Designing a minibinder against a bacterial peptidyl-prolyl cis-trans isomerase

The site on this bacterial peptidyl-prolyl cis-trans isomerase combines an aromatic pocket with exposed backbone and a rim carrying both charges. A binder has to cover the greasy surface while replacing the hydrogen bonds that polar groups would otherwise make with water. All structures and binding effects here are computed, not measured.

Target sequence: MQELQVEKTQHGQGVQAEKGKMVRVHYVGMLQDGTKFDSSRDRGEPIEFPLGVGYVIPGWDQGIAQLRVGDHARLTIPPHLGYGAGGVPGAIPPNATLIFDVELVDVR

Starting binder, 84 residues: MKYSALATVSLSIEKKRYTAVLKIYPVDGGGEPIKTATAEIPAKSDEMDRDLVEEVLEKAVKKLEKELKKQGIEVDISEIIKFL

A model of the two together, with the target as the first chain:
């Protein structure tokens, strides 16, 4: 069983993400083989949601909570913190490890 | 044929709107969605409201189901949806 890995690839100097706060996040979601399944960058707008309250997969809630505004990070999310044994058939296979390149754009 | 769906719902505090983006995939496909639908509704406050999240999501679901029906595809998207 793999644990969540958070690798900061660029370091920001802004506000620390905090449970209960609204966060704005740009992301590219991929399978381990590099296949992209979703991206806010393709839509040109970050997503904005409350952190740490289960509005997103657990790997996001746990991983983004470690970031501050301006950080870029790669999240490696094991299946139990993502879509588990069920996956999203046709997009995300069963028991997939997910890779997200994320940018924490803002915290409010 | 069976399908799956992946959704995101975002609240833009600055633009005062909820946006739902919904992608549908054939189960045996190659990882690309066959259709994407987007819906928006006005936000009433800076706090995410579960009723409004459900409202914008339902709007996106109905839009996608209508588009798919035009292509001869009938699927109950609410039963197959997964969220980021």
């Amino acid at each position: 069983m793999q644990e969540l890995q958070v690798e900061k690839t660029q370091h920001g100097q802004g506000v620390q993400a905090e449970k209960g706060k609204m966060v704005r996040v740009h992301y590219v979601g991929m399978l381990q083989d590099g296949t992209k399944f979703d991206s806010s960058r393709d839509r040109g707008e970050p997503i904005e949601f409350p952190l740490g309250v289960g509005y997103v997969i657990p790997g996001w809630d746990q991983g983004i909570a470690q970031l501050r505004v301006g950080d870029h990070a790669r999240l490696t999310i094991p299946p139990h913190l993502g879509y588990g044994a069920g996956g999203v058939p046709g997009a995300i296979p069963p028991n997939a490890t997910l890779i997200f390149d994320v940018e924490l754009v803002d915290v409010r | 044929m069976k399908y799956s769906a992946l959704a995101t719902v975002s609240l833009s505090i600055e633009k005062k709107r909820y946006t739902a983006v919904l992608k549908i995939y054939p189960v045996d496909g190659g990882g690309e969605p066959i259709k994407t639908a987007t819906a928006e509704i006005p936000a009433k406050s800076d706090e995410m409201d579960r009723d409004l999240v459900e409202e914008v999501l339902e709007k996106a679901v109905k839009k996608l189901e209508k588009e798919l029906k035009k292509q001869g595809i009938e699927v109950d998207i609410s039963e197959i949806i997964k969220f980021l």

At the start, the binder's terminal L84 sits among target Y27, W60 and F100, its first strand pairs with target E48, and a loop meets target G90. Each candidate is made from and compared with the parent sequence, meaning the best design so far. Residues belong to the binder unless marked as the target's.

The first mutation is K to T at position 15, where a loop lysine forms a salt bridge with target E45. The candidate is predicted to bind worse. Threonine hardly reaches the glutamate, so the lost charge pair is the likely cost.

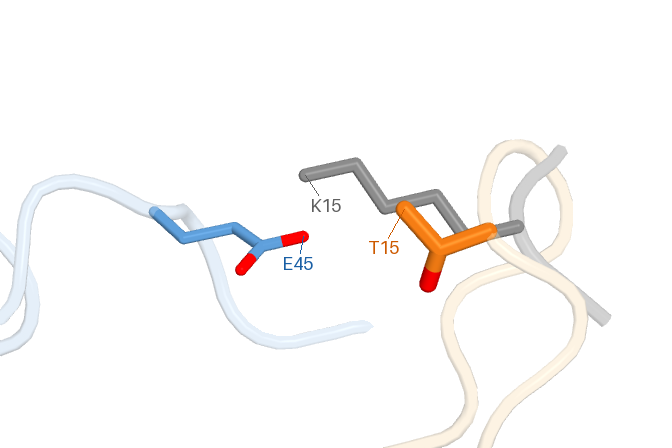
K to T at position 15 near target E45, with the old side chain gray, the new one orange and the target blue. Each close-up shows one of several predicted models, with close polar atoms joined by dashes; the text counts only contacts that most of the models share.

Next come S to N at position 10, E to L at 14 and G to A at 31. S10, in the first strand, touches target I47 and hydrogen-bonds to the target E48 backbone. In the loops, E14 grazes target R108 and G31 pairs with target G90. Predicted binding is much worse. N10 adds a bond to the target P46 backbone and A31 keeps its pairing, but L11 and I13 leave target M22, and L84 loses its bond to target Y83. No single mutation can be blamed.

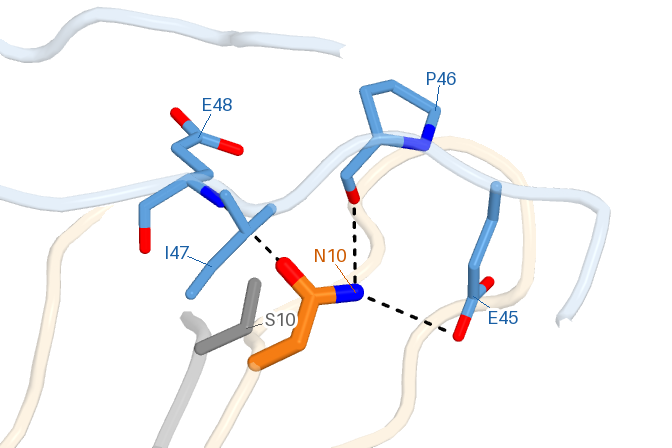
S to N at position 10, with target E45, P46, I47 and E48.

E to D at position 54 shortens a helix residue that has no lasting target contact. This candidate is predicted to bind about as well as the parent sequence, which is kept. Aspartate preserves the charge and also stays off the interface.

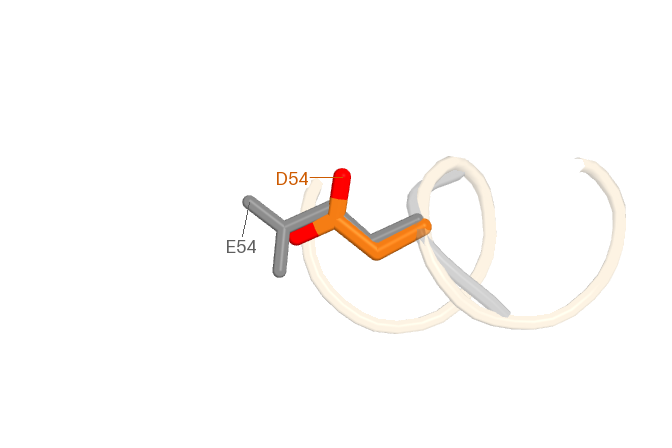
E to D at position 54, with no target residue close enough to draw.

Another candidate combines I to L at position 13, P to L at 26 and E to F at 32. I13 lies against target M22, E48 and R108, while P26 in the second strand and E32 in the following loop skim target G90. It is predicted to bind far worse. No reliable bound arrangement emerges, so contacts cannot explain why.

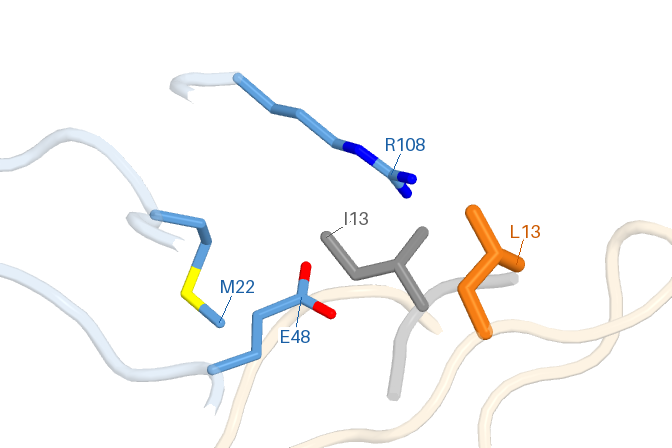
I to L at position 13, overlaid on the parent's pose, with target M22, E48 and R108.

Y to L at position 25 replaces a second-strand tyrosine that covers target G90 and A91 and hydrogen-bonds to the target F37 backbone. The prediction is worse binding. Of these partners leucine keeps only A91. L6 also shifts from target Y83 to D38, and K82 loses its bond to target G87. A flat ring probably fits this target loop better.

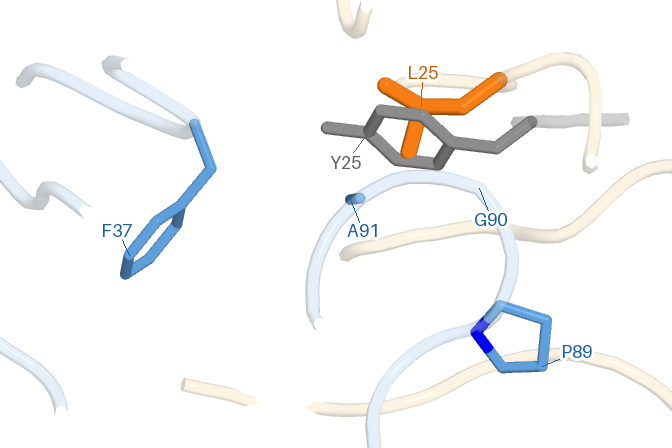
Y to L at position 25, with target F37, P89, G90 and A91.

Y to M at position 25 is then joined by P to L at 26 and F to P at 83. Besides the pair beside target G90, this alters a fourth-strand residue whose backbone bonds to target Y83. The combination is predicted to bind much worse, and its placement is uncertain. Proline lacks a backbone NH and may disrupt the strand, though its effect is not isolated.

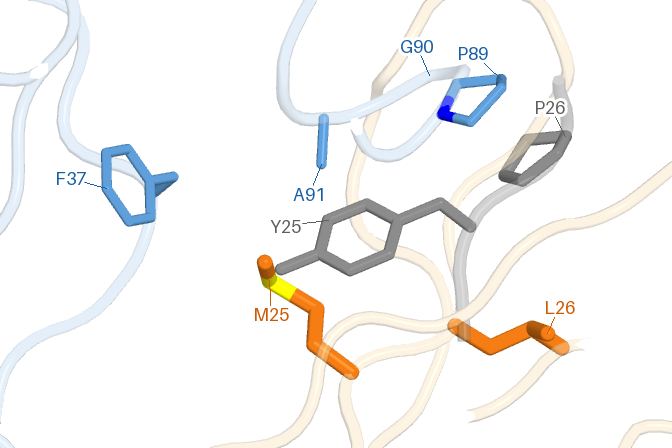
Y to M at position 25 and P to L at 26, overlaid on the parent's pose, with target F37, G90 and A91.

S to R at position 4, T to D at 8 and L to F at 84 arrive together. In the first strand, S4 contacts target V88 and P89, and T8 brushes target Y27, D38 and R43; L84 occupies the aromatic pocket. Binding is predicted to be far worse, with no dependable model of the complex. Crowding or a buried charge could be responsible.

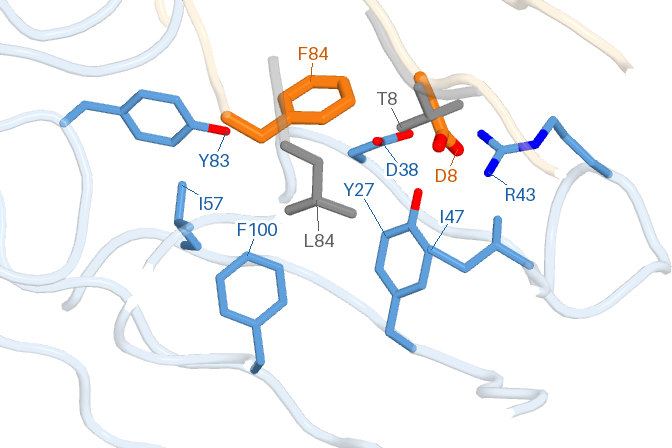
L to F at position 84 and T to D at 8, overlaid on the parent's pose, with target Y27, D38, I57 and F100.

Y to K at position 25 puts a flexible, charged chain in place of the ring over target G90 and A91. This candidate is predicted to bind much worse. Lysine only grazes target G90, and both V27 and G31 lose their backbone bonds to it, suggesting that the ring helps position the binder's loop.

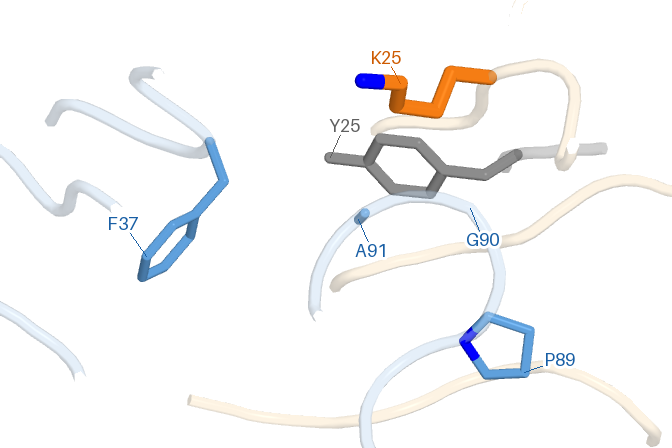
Y to K at position 25, with target F37, P89, G90 and A91.

S to N at position 4 is paired with G to M at 29. The serine touches target V88 and bonds to the target P89 backbone, while the loop glycine skims target G90. The pair is predicted to bind worse. N4 holds target P89 but not V88, and M29 adds little. L6, G31 and K82 also lose contacts, which may reflect a shifted fit.

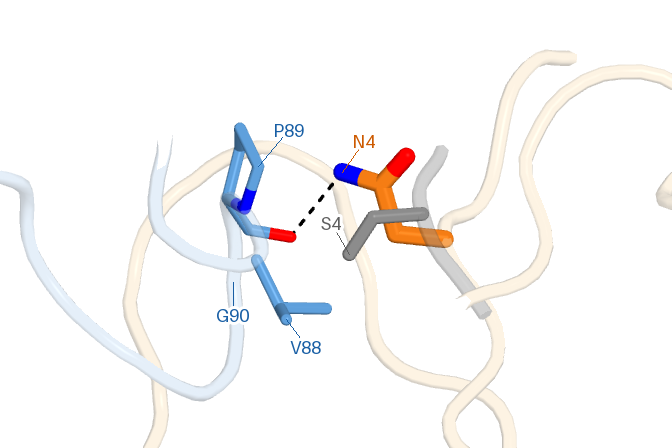
S to N at position 4, with target V88, P89 and G90.

Now take K to R at position 15, V to L at 27 and F to W at 83, which engage target E45, the P89 and G90 loop, and Y83 respectively. Predicted binding is worse. The larger residues all keep the same interactions, so the contacts leave this unexplained.

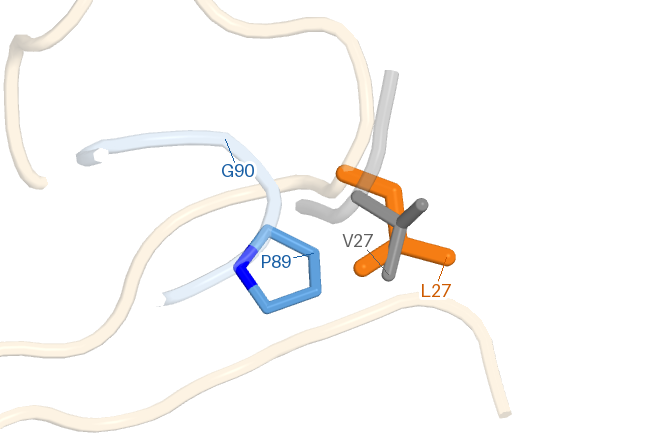
V to L at position 27, with target P89 and G90.

L to I at position 11 changes a first-strand residue that rests on target M22 and pairs backbones with target E48. The candidate is predicted to bind worse. Isoleucine retains both and even reaches target Y55, so no missing contact accounts for the result.

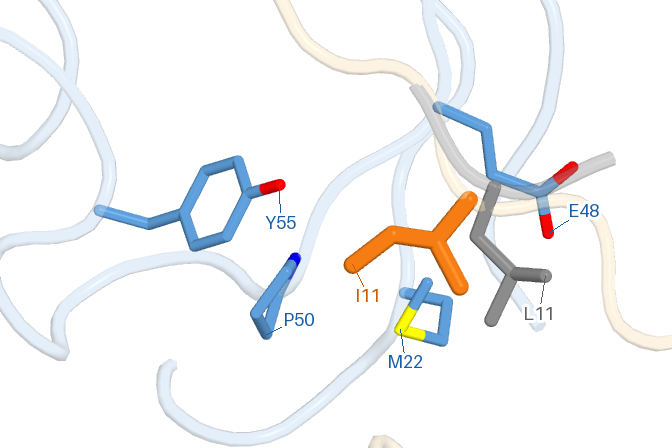
L to I at position 11, with target M22, E48, P50 and Y55.

M to E at position 48 replaces a loop methionine lying across target F49, P50 and Y55. Worse binding is predicted. Glutamate touches only the proline, probably because a charge is costly to bury against this largely nonpolar patch.

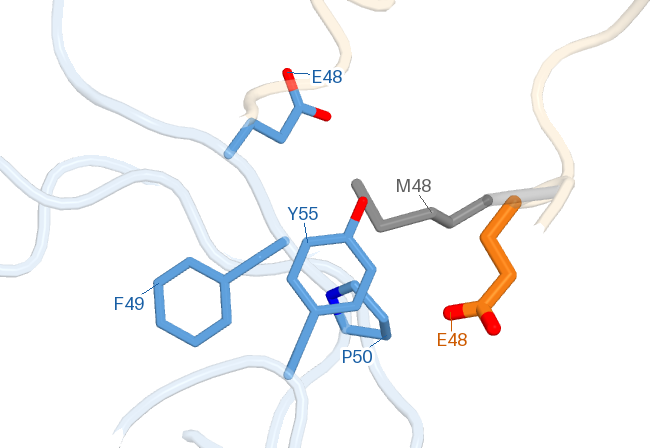
M to E at position 48, with target E48, F49, P50 and Y55.

L to F at position 6 enlarges a first-strand residue nestled against target Y83 and V88. This candidate is predicted to bind better and becomes the parent sequence. Phenylalanine keeps both contacts and reaches target D38, so it likely fills the space more completely. K23 takes over from Y25 in bonding to the target F37 backbone, and S4 slips off target V88.

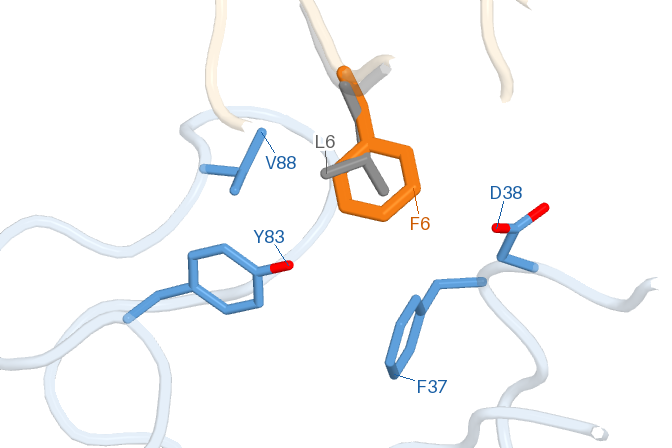
L to F at position 6, with target F37, D38, Y83 and V88.

P to R at position 26 comes with V to A at 27. The proline makes only glancing contact, while the valine leans on target P89 and pairs backbones with target G90. Predicted binding is better, and both mutations are carried forward. R26 remains peripheral, and A27 gives up the packing but keeps the backbone bond. S4 regains target V88 and K82 meets target Y83, so the binder may settle more snugly, through either mutation or both.

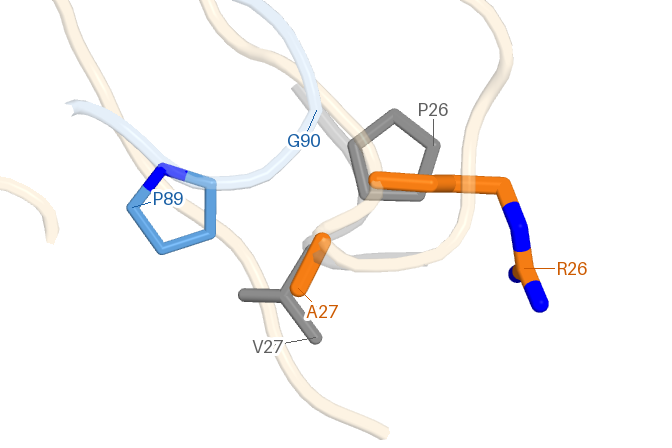
V to A at position 27 and P to R at 26, with target P89 and G90.

A to G at position 27 removes the methyl group from a residue whose backbone bonds to target G90. The result is predicted to bind far worse, and no trustworthy complex emerges. Glycine may make the loop too flexible, since valine, leucine and alanine all support that bond.

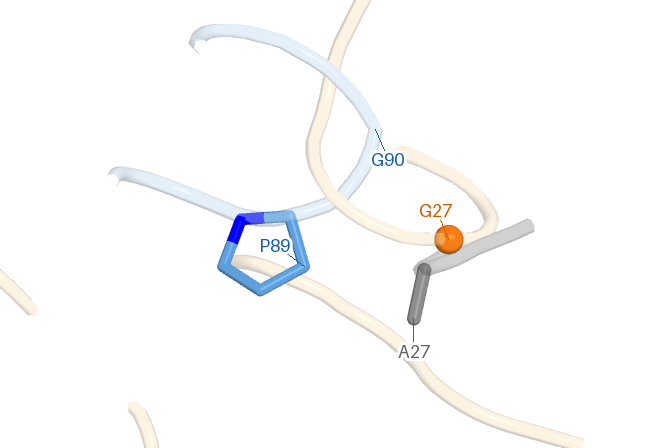
A to G at position 27, overlaid on the parent's pose, with target P89 and G90.

L to Q at position 11 makes the strand residue beside target M22 and E48 polar. It is predicted to bind worse. Glutamine preserves both interactions, but M48 loses target F49. Given the isoleucine result, leucine's shape may matter as well as its greasiness.

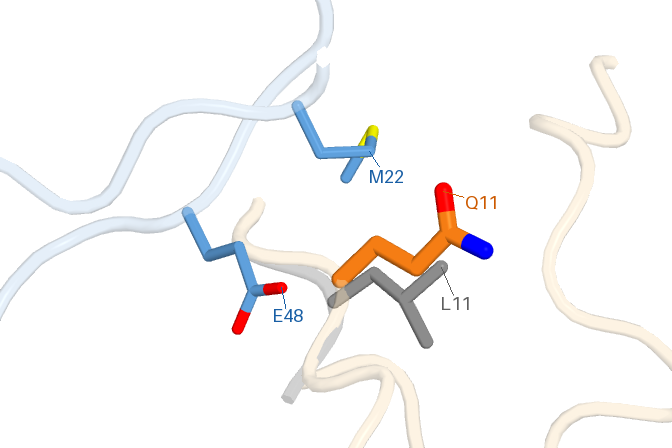
L to Q at position 11, with target M22 and E48.

M to K at position 48 brings a positive charge to where methionine covers target F49, P50 and Y55. The prediction is worse binding. Lysine makes no persistent contact, and with both charges disfavored, the patch appears to prefer a nonpolar partner.

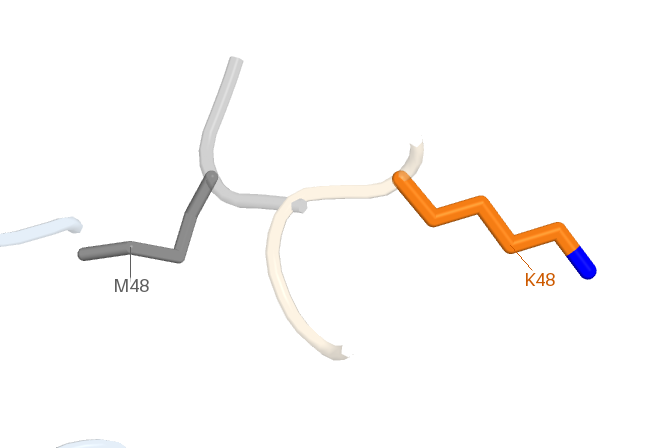
M to K at position 48, with the parent overlaid on the new pose and no target residue close enough to draw.

K to Y at position 23 changes a second-strand lysine that bonds to the target F37 backbone and forms a salt bridge with target D38, close to the like charge of target R43. The candidate is predicted to bind worse. Tyrosine hydrogen-bonds to both charged residues, which apparently does not repay the lost salt bridge and backbone bond.

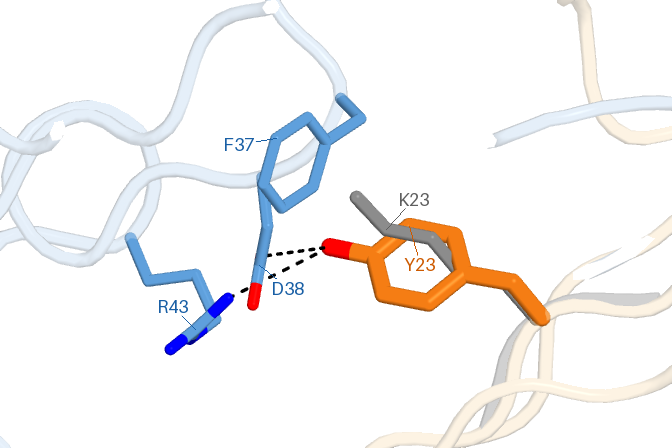
K to Y at position 23, with target F37, D38 and R43.

T to V at position 8, S to N at 12 and I to S at 13 alter the first strand and its adjoining loop. T8 and S12 touch the target only lightly, while I13 lies against target M22, E48 and R108. This candidate is predicted to bind better, and all three mutations are kept. V8 meets target I47, N12 hydrogen-bonds to target E45, and S13 bonds to target R24 and E48. E14 gains a salt bridge with target R24 and D46 bonds to target R108, although L11 leaves target M22. Polar partners plausibly suit this charged rim, but the credit belongs to the set.

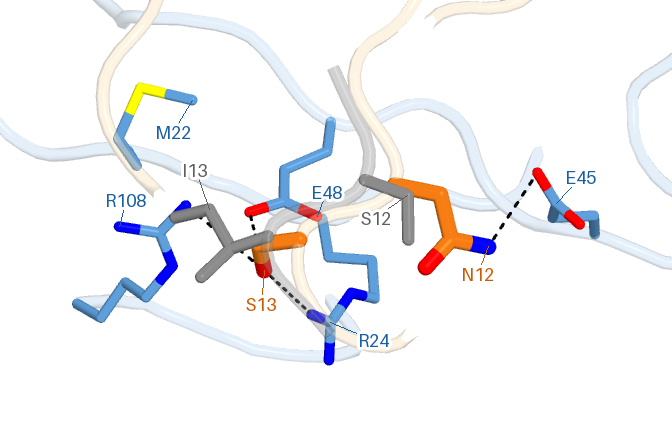
I to S at position 13 and S to N at 12, with target M22, R24, E45, E48 and R108.

That candidate is the best overall. It carries F6, V8, N12, S13, R26 and A27, and is predicted to bind far better than the starting design, with a confidently modelled interface.

Final sequence: MKYSAFAVVSLNSEKKRYTAVLKIYRADGGGEPIKTATAEIPAKSDEMDRDLVEEVLEKAVKKLEKELKKQGIEVDISEIIKFL

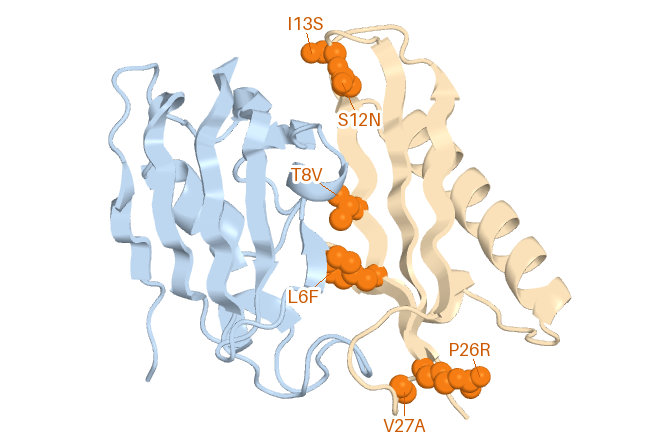
The final complex, with the target pale blue, the binder pale orange and the mutated side chains as orange spheres.

The predictions favor a binder that pairs its backbone with target E48, I57 and G90 and sets well-fitting side chains around those bonds. That means phenylalanine at 6 against target Y83 and V88, leucine at 11, tyrosine at 25 over target G90 and A91, and methionine at 48 on the target F49, P50 and Y55 patch. L84 stays in the aromatic pocket, though it is never varied alone.

Around the rim, they favor lysine at 23 for target D38, and lysine over threonine at 15, although that salt bridge is absent from the final model. Hydrogen-bonding residues at 12 and 13 are favored together with valine at 8, as is alanine at 27 together with arginine at 26. They disfavor either charge at 48, glycine at 27 and loss of the ring at 25, and positions 11 and 23 show that a new contact does not by itself mean better predicted binding.